# Shaping an antibody interface on a bacterial DNA methyltransferase

The target is a bacterial methylated-DNA--[protein]-cysteine S-methyltransferase, or one domain of it, a repair protein that transfers alkyl groups from damaged DNA to its own cysteine. The binding site spans helices and adjoining loops, mixing charged and hydrophobic side chains.

Target sequence: MQKPYSERPITSFQKRVAEAVKKIPRGETRTYQDVAEMIGQPFACRAVGNALNKNRNPNVPCHRVIRSDGSLGGYGMGGAEQKRRRLKEEGVDI

The binder is an antibody Fv, with each chain numbered sequentially.

Starting design: VH: QVQLQETGGGLVQPGGSMKISCVTSGFDFSNSRMSWVRQSPGKGLEWVAEIYGELAFGTTYYAPSVKGRFTVSRDDSQNMVYLQMNNLRAEDTGIYYCAQINRGHPGMEYWGQGTTVTVSS VL: DIVLTQTPLTLPVSPGQRATISCRASQSLYYDDLELLNWYQQKPGQPPKLLVHAASNLDSGVPARFSGSGSGTDFTLTIHPVEPEDFATYYCQQRYNYPYTFGGGTKLEIK

The two are predicted to dock like this:
């Protein structure tokens, strides 16, 4: 069994974050704090951000998670510009 | 002014059910996280259940001592939080407080006056 | 479950003196630059009132004679000088993880 950096098993925390983010409807956004609340760890905003930046599953809509001040934050699947593009395609006015 | 008021407490037999309520005003209820905390001479303060706001899809969490028996719910149109308590036991006896937690805040900022639940066999 | 042990159970002090109340957690409460330990005051017949959040931050309207400190597993609430209205029971609470447990309380009594 090989263990390259990018193929390490995801943690229980990362799974909970991914499942919470999947609940966010197309055309809506949530903050990292909202996601932290969804998983019952309301102070885990930075860890939520780290988990989402590591996400490579395209079925997890990480682009729908933004900062509380409305700024985009990071995006592990193409950076903030790609995140902005995907949100605009969904009808979100950033 | 923030106000929270619990109602619905009383005497109930072991194995019985009871629903208590918390009416709220003076804050943004739909974005608030709400908790139930109970207090008894034998166990002191014990967190019971918590329900998150609309943006967190009303996600709920329970203490192990009540999970499967208690259900927390909210009605954002009426600014109400509920606690449905089933299969009640003597150790569930206590004063039940509802408390409000502002988003992102680590502490339970506002508390009601409490309602007493007595489970007596 | 995270166990919080408060000492002493009863603390007799005179007004004007310093009161020091300890809360020890069974594991670290540190998470992402926060110490997830809160302090509450409760007077007879009243609900708890938040005093300190995240170990050291006074809640709005709490007098400066209250202070919280500590990190990891060891936390302290200090009242200096103690005023007559401060005689009450004090509880710590962790909000690091569910279930959000409380300490057993410390009753501050007039000496």
């Amino acid at each position: 069994m090989q263990k390259p950096y990018s193929e390490r098993p995801i943690t229980s925390f990362q799974k909970r974050v991914a499942e919470a983010v999947k609940k966010i409807p197309r055309g809506e956004t949530r903050t990292y704090q909202d996601v932290a609340e969804m998983i019952g760890q309301p102070f885990a905003c930075r860890a939520v951000g780290n988990a989402l930046n590591k996400n490579r599953n395209p079925n997890v809509p990480c682009h729908r998670v933004i900062r509380s001040d409305g700024s985009l934050g990071g995006y592990g699947m193409g950076g903030a510009e790609q995140k902005r593009r995907r949100l605009k395609e969904e009808g979100v006015d950033i | 002014q923030v106000q929270l008021q619990e109602t619905g407490g009383g005497l109930v037999q072991p194995g019985g059910s009871m629903k208590i309520s918390c009416v709220t005003s003076g804050f943004d209820f739909s974005n608030s996280r709400m908790s139930w905390v109970r207090q008894s001479p034998g166990k002191g303060l014990e967190w019971v259940a918590e329900i998150y706001g609309e943006l967190a899809f009303g996600t709920t969490y329970y203490a192990p001592s009540v999970k499967g028996r208690f259900t927390v719910s909210r009605d954002d149109s009426q600014n109400m939080v509920y606690l449905q308590m089933n299969n009640l036991r003597a150790e569930d006896t206590g004063i039940y407080y509802c408390a409000q937690i502002n988003r992102g805040h680590p502490g339970m900022e506002y508390w009601g006056q409490g309602t007493t639940v007595t489970v007596s066999s | 479950d995270i166990v919080l042990t408060q000492t002493p159970l009863t603390l007799p002090v005179s007004p004007g003196q310093r009161a020091t109340i300890s809360c020890r957690a069974s594991q670290s409460l540190y998470y992402d630059d926060l110490e997830l330990l809160n302090w509450y005051q409760q007077k007879p017949g009243q609900p708890p009132k938040l005093l300190v959040h995240a170990a050291s931050n006074l809640d709005s309207g709490v007098p400066a004679r209250f202070s919280g400190s500590g990190s990891g597993t060891d936390f302290t609430l200090t009242i200096h000088p103690v005023e007559p209205e401060d005689f009450a029971t004090y509880y710590c609470q962790q909000r690091y993880n569910y279930p959000y447990t409380f300490g057993g309380g410390t009753k501050l009594e007039i000496k």

Binder residues are marked VH or VL, and unmarked residues belong to the target. Each candidate is built on the best design so far, the incumbent, and compared with it. All structures and outcomes here are computed, and none has been measured.

## The VH loops and target R30, D34 and M38

The first candidate is VH F57L/P106Y. In CDR-H2, VH F57 rests against target K23, R30 and M38, while VH P106 in CDR-H3 touches F43. The predicted effect is negative, and the starting design stays. The candidate has no reliable docked arrangement, so neither the contacts nor the pairing reveals which substitution is responsible.

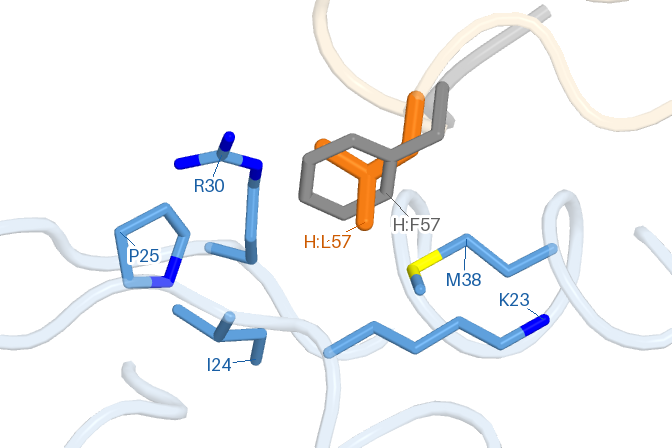
VH F57L near target K23, R30 and M38, with the old side chain gray, the new one orange and target residues blue. Dashes in these pictures mark polar contacts in a single prediction; the text follows the consensus of the predictions, so the two can differ.

VH R103K alters a CDR-H3 arginine that lies against target Q33 and forms a salt bridge with D34. Although the charge is conserved, the predicted effect is strongly negative. The complex cannot be modelled with confidence. Lysine probably lacks the reach and broad hydrogen-bonding surface that the guanidinium group supplies here.

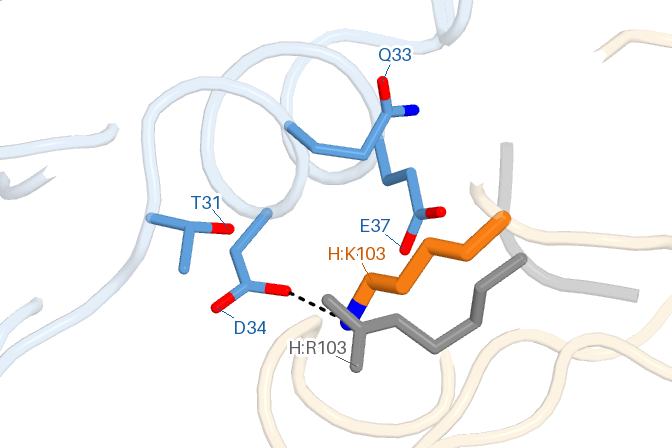
VH R103K beside target Q33, D34 and E37.

Next comes VH L55S with VL N97Q. VH L55 packs against target R30 and D34 and makes a backbone hydrogen bond with R30; VL N97 has no persistent contact. The pair has a positive predicted effect and becomes the incumbent. VH S55 keeps the backbone bond and adds a hydrogen bond to D34, while VL Q97 remains unengaged. A small hydroxyl plausibly suits this charged patch better than leucine, though neither substitution is tested alone.

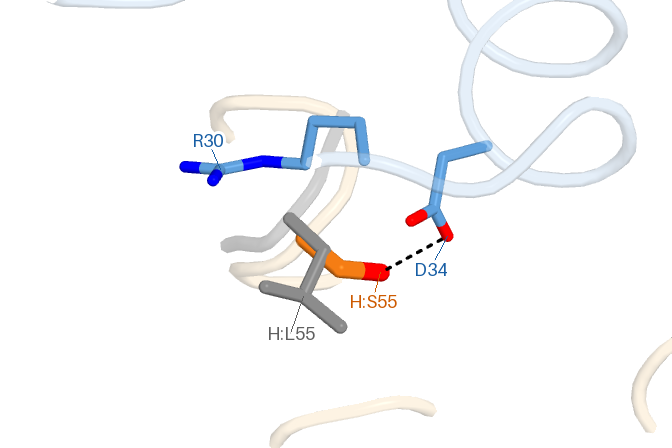
VH L55S with target R30 and D34.

In VH F57Y/H105I, the phenylalanine being replaced now contacts target K23, P25, R30 and M38, and the histidine only grazes F43. The predicted effect is negative. VH Y57 hydrogen-bonds to R30 and still packs there and on M38, but leaves K23 and P25; VH I105 makes no lasting contact. The new bond may not repay the lost packing, although either substitution could carry the cost.

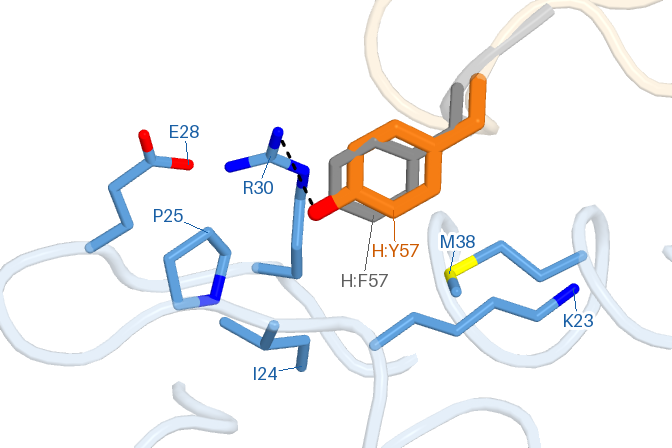
VH F57Y among target K23, P25, R30 and M38.

VH F57L alone removes the same ring from target K23, P25, R30 and M38. This too is negative in the prediction. Leucine retains K23 and M38 but loses P25 and R30, and a new contact between VH T59 and M38 does not compensate. The patch seems to need a broad, flat side chain as well as a hydrophobic one.

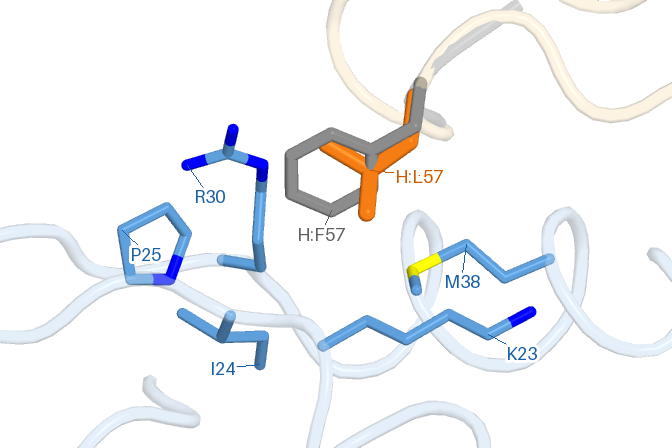
VH F57L against target K23, P25, R30 and M38.

## CDR-L3 and the VH contacts around target E37

VL R95P replaces a CDR-L3 arginine that hardly reaches target F43. The predicted effect is positive, and the proline is carried forward. It is just as distant from F43, and VH P106 loses its packing there, so direct contacts do not explain the gain. A change in loop shape or the removal of a charge could be responsible.

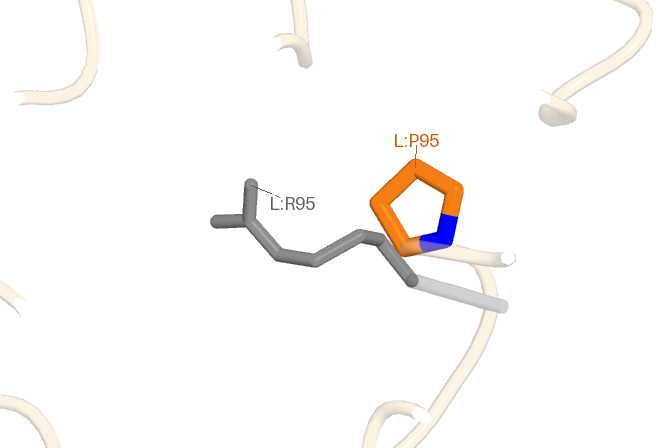
VL R95P, with no target residue close enough to be drawn.

The candidate VH R33Y/Y52K changes a CDR-H1 arginine lying on target P42 and a CDR-H2 tyrosine lying on E37. Its predicted effect is negative by a wide margin, and no dependable binding geometry emerges. Lysine near a glutamate might look complementary, but lost aromatic packing or the new ring at VH 33 may outweigh any attraction.

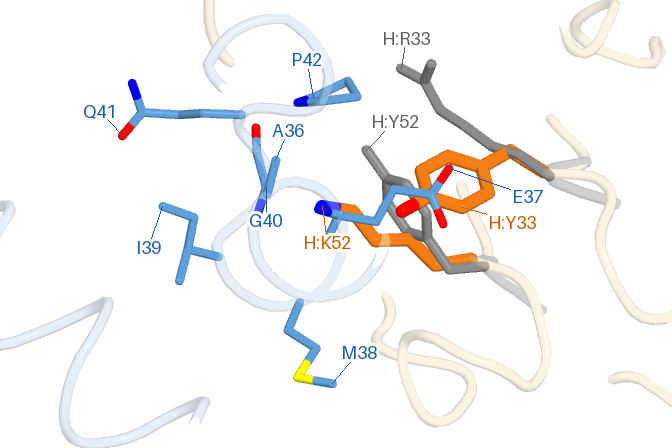
VH R33Y/Y52K laid onto the earlier design's pose, near target E37 and P42.

VH R103N is paired with VL Y96W. The arginine at this stage forms salt bridges with target D34 and E37, while the tyrosine only brushes F43. The predicted effect comes out negative. VH N103 makes no stable contact and VL W96 remains marginal, though VH Y61 gains a hydrogen bond to the I39 backbone. Losing the salt bridges is the likelier cause, since asparagine is short and neutral.

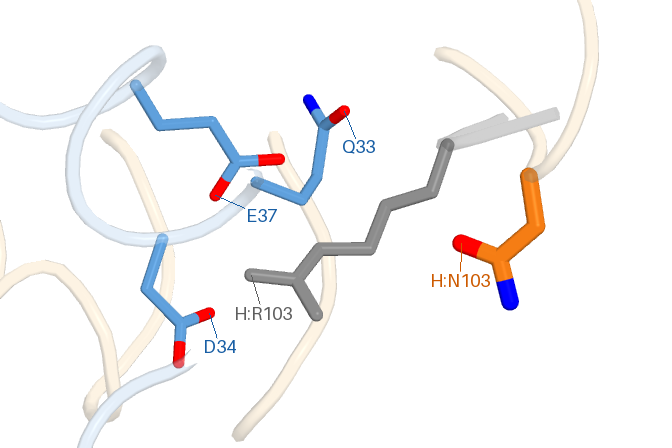
VH R103N near target Q33, D34 and E37.

VH A56L/F57I alters neighbors in CDR-H2: the alanine sits against target E37 and M38, and the phenylalanine against K23, R30 and M38. A large negative effect is predicted, with the placement of the antibody left uncertain. Added bulk at VH 56 and the missing ring at VH 57 could both contribute.

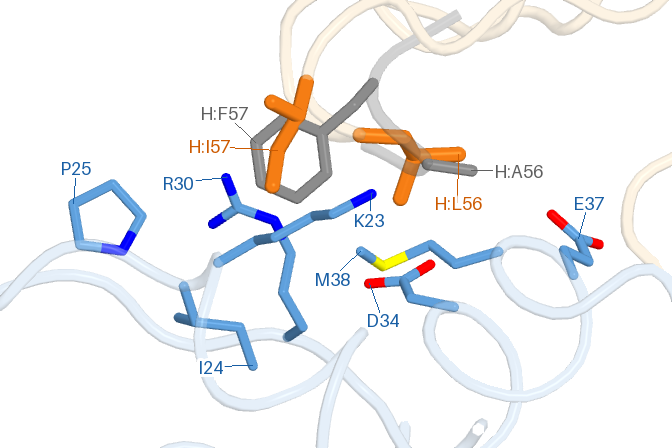
VH A56L/F57I near target K23, R30, E37 and M38.

## The loops facing target F43, R46 and Q33

VL D32L/Y100F replaces a CDR-L1 aspartate that packs and forms a salt bridge with target R46, along with a tyrosine at the fringe of P42. The predicted effect is strongly negative. VL L32 settles against A44 instead, and VL F100 has no regular contact. The lost charge pair is a plausible cause, but the missing tyrosine hydroxyl may also matter.

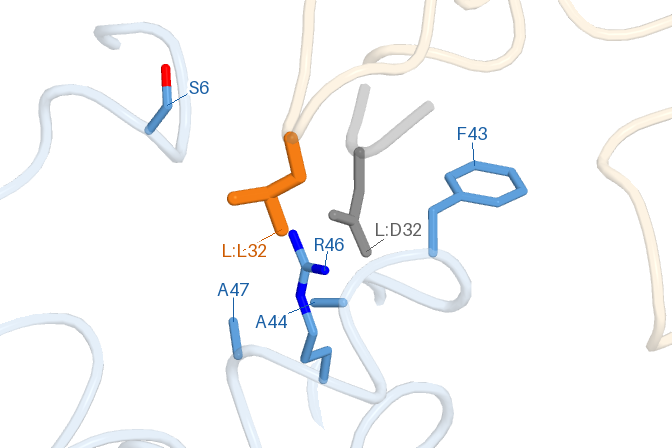
VL D32L near target A44 and R46.

VL Y31K exchanges a ring that lies across target F43 and A44 for a flexible, positive side chain. In the prediction, the effect is negative. Lysine merely skims Q41, and the salt bridge from VL D32 to R46 disappears, although VH P106 regains F43. The tyrosine probably both covers the hydrophobic patch and helps position its acidic neighbor.

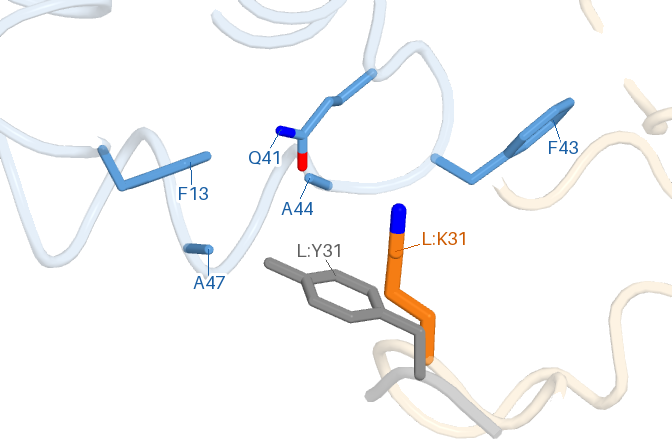
VL Y31K near target Q41, F43 and A44.

VH R103Y with VL Y96I again changes the arginine paired with target D34 and E37 and the tyrosine at the edge of F43. Here the predicted effect is large and negative. VH Y103 hydrogen-bonds to T31 and packs on Q33 and E37, while VL I96 scarcely meets F43. Neutral contacts appear to be a poor exchange for the salt bridges, though the isoleucine's share is unknown.

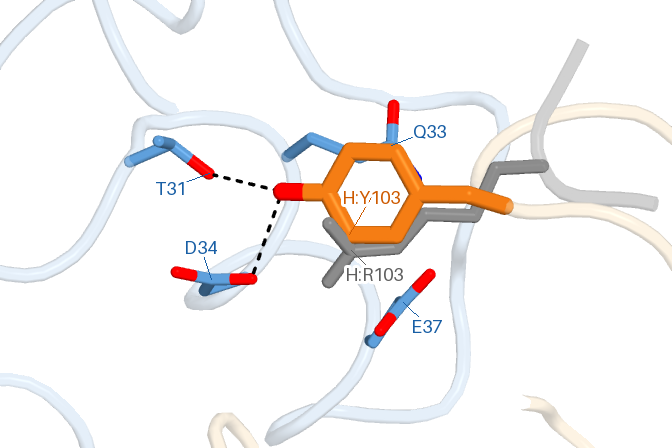
VH R103Y among target T31, Q33, D34 and E37.

VH P106Y now appears alone, replacing a proline that has no consistent target contact in the incumbent. The predicted effect is positive, making this the new incumbent. The tyrosine packs against target P42 and F43. VL Y96 also closes onto F43 and VH R103 adds a backbone hydrogen bond with Q33, while VH A56 eases away from E37. The ring seems to fill unused space and seat the surrounding loops. Its earlier pairing with VH F57L, on a different background, gave no sign of this benefit.

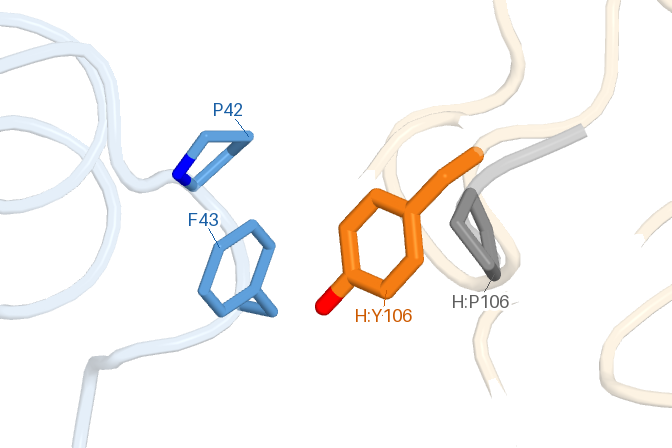
VH P106Y beside target P42 and F43.

VL L36S shortens a CDR-L1 leucine that packs on target F43. The predicted effect is sharply negative. Serine loses the contact, and neither a new hydrogen bond from VH Y106 to the P42 backbone nor added packing of VL D32 on R46 makes up for it. A small polar residue probably leaves a gap in the hydrophobic enclosure around F43.

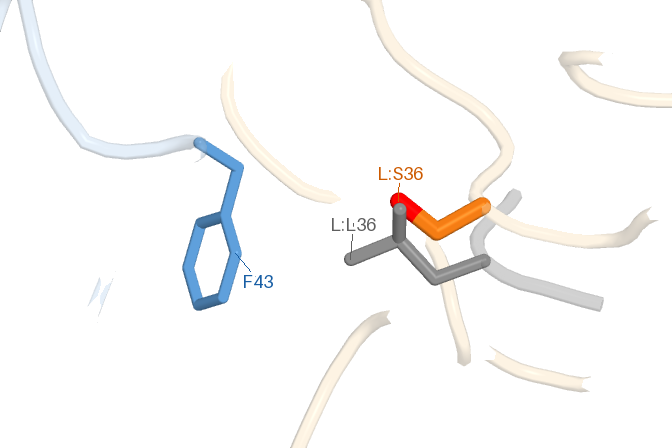
VL L36S facing target F43.

## The polar and aromatic contacts of CDR-H2 and VL

VH S55E with VL D32P replaces the serine hydrogen-bonded to target R30 and D34 and the aspartate paired with R46. The combination has a negative predicted effect. VH E55 keeps the backbone bond and gains a salt bridge with R30, but brings its charge close to D34. VL P32 makes no lasting contact, and VL Y96 slips off F43. Repulsion and the lost R46 pairing are both credible causes.

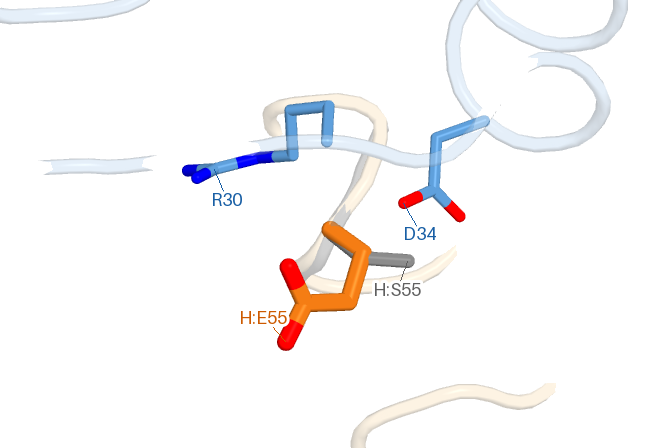
VH S55E with target R30 and D34.

VH A56L by itself enlarges an alanine that now only lightly touches target D34, E37 and M38. The predicted effect is heavily negative. Leucine packs on all of these, and further contacts form with E37, P42 and R46, but VH S55 loses its hydrogen bond to D34. More contact need not mean a better fit: the leucine likely crowds acidic groups that prefer water or polar partners.

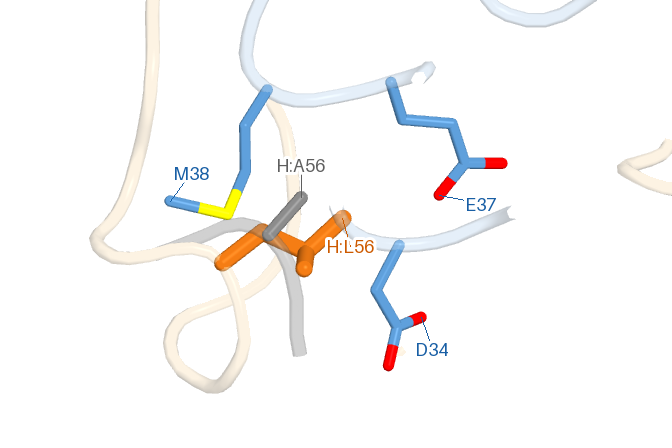
VH A56L against target D34, E37 and M38.

VH F57L with VL Y96N removes the ring on target K23, P25, R30 and M38 and another that now packs on F43. The prediction gives a large negative effect. VH L57 again keeps only K23 and M38, and VL N96 barely reaches F43, while VH A56 and VH R103 gain packing on E37. The setback exceeds that of VH F57L alone, suggesting a role for VL Y96, although the incumbents differ.

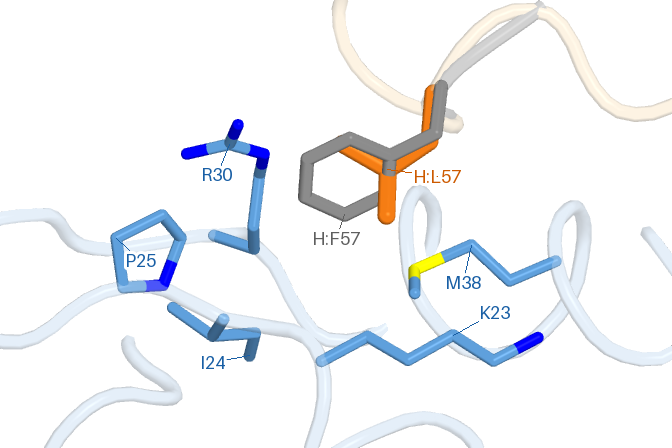
VH F57L near target K23, P25, R30 and M38.

VL P95N changes the proline that lies just at the margin of target F43. The predicted effect is neutral, so the incumbent stands. Asparagine is equally peripheral, and VL Y96 loses its packing on F43 without evident penalty, which cautions against leaning on that contact. The earlier gain at VL 95 may owe more to removing arginine than to introducing proline.

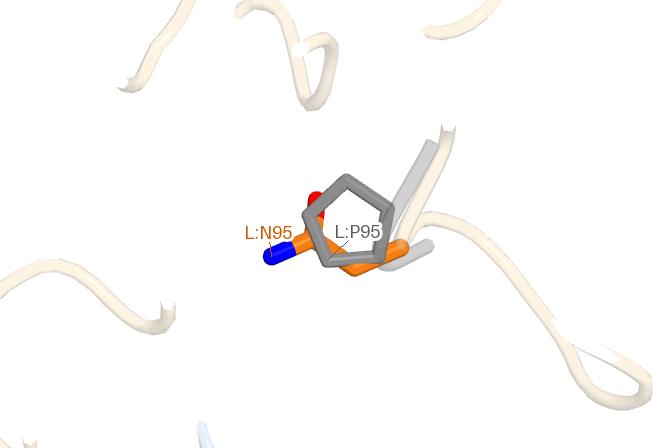
VL P95N, with no target residue near enough to appear.

## The interface as a whole

The best design carries VH L55S/P106Y and VL R95P/N97Q. Its interface is modelled with confidence, and its predicted binding is far better than that of the starting design.

Final design: VH: QVQLQETGGGLVQPGGSMKISCVTSGFDFSNSRMSWVRQSPGKGLEWVAEIYGESAFGTTYYAPSVKGRFTVSRDDSQNMVYLQMNNLRAEDTGIYYCAQINRGHYGMEYWGQGTTVTVSS VL: DIVLTQTPLTLPVSPGQRATISCRASQSLYYDDLELLNWYQQKPGQPPKLLVHAASNLDSGVPARFSGSGSGTDFTLTIHPVEPEDFATYYCQQPYQYPYTFGGGTKLEIK

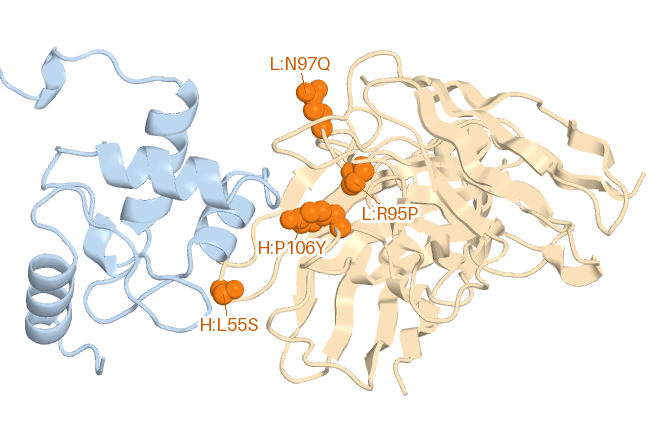
The final complex, with the target pale blue, the binder pale orange and side chains that differ from the start as orange spheres.

The predictions favor aromatic and hydrophobic cover for the target's loop around P42, F43 and A44, supplied by VH Y106, VL Y31 and VL L36, with less certain help from VL Y96. Across K23, P25, R30 and M38 they favor phenylalanine at VH 57. VH Y52 on E37, VL Y98 on G40 and VH Y61 bonded to the M38 and G40 backbone complete this surface, though none is tested alone.

The charged patches call for specific partners: arginine at VH 103 for target D34 and E37, and probably an acid at VL 32, which joins VL D33 in pairing with R46. Near D34, the favored arrangement is a small hydroxyl at VH 55 beside an alanine at VH 56.

The predictions argue against bulk at VH 56, lysine at VH 103 or VL 31, a small polar residue at VL 36 and arginine at VL 95. Less firmly, they also discourage placing a negative charge beside target D34 or trading a salt bridge for neutral packing.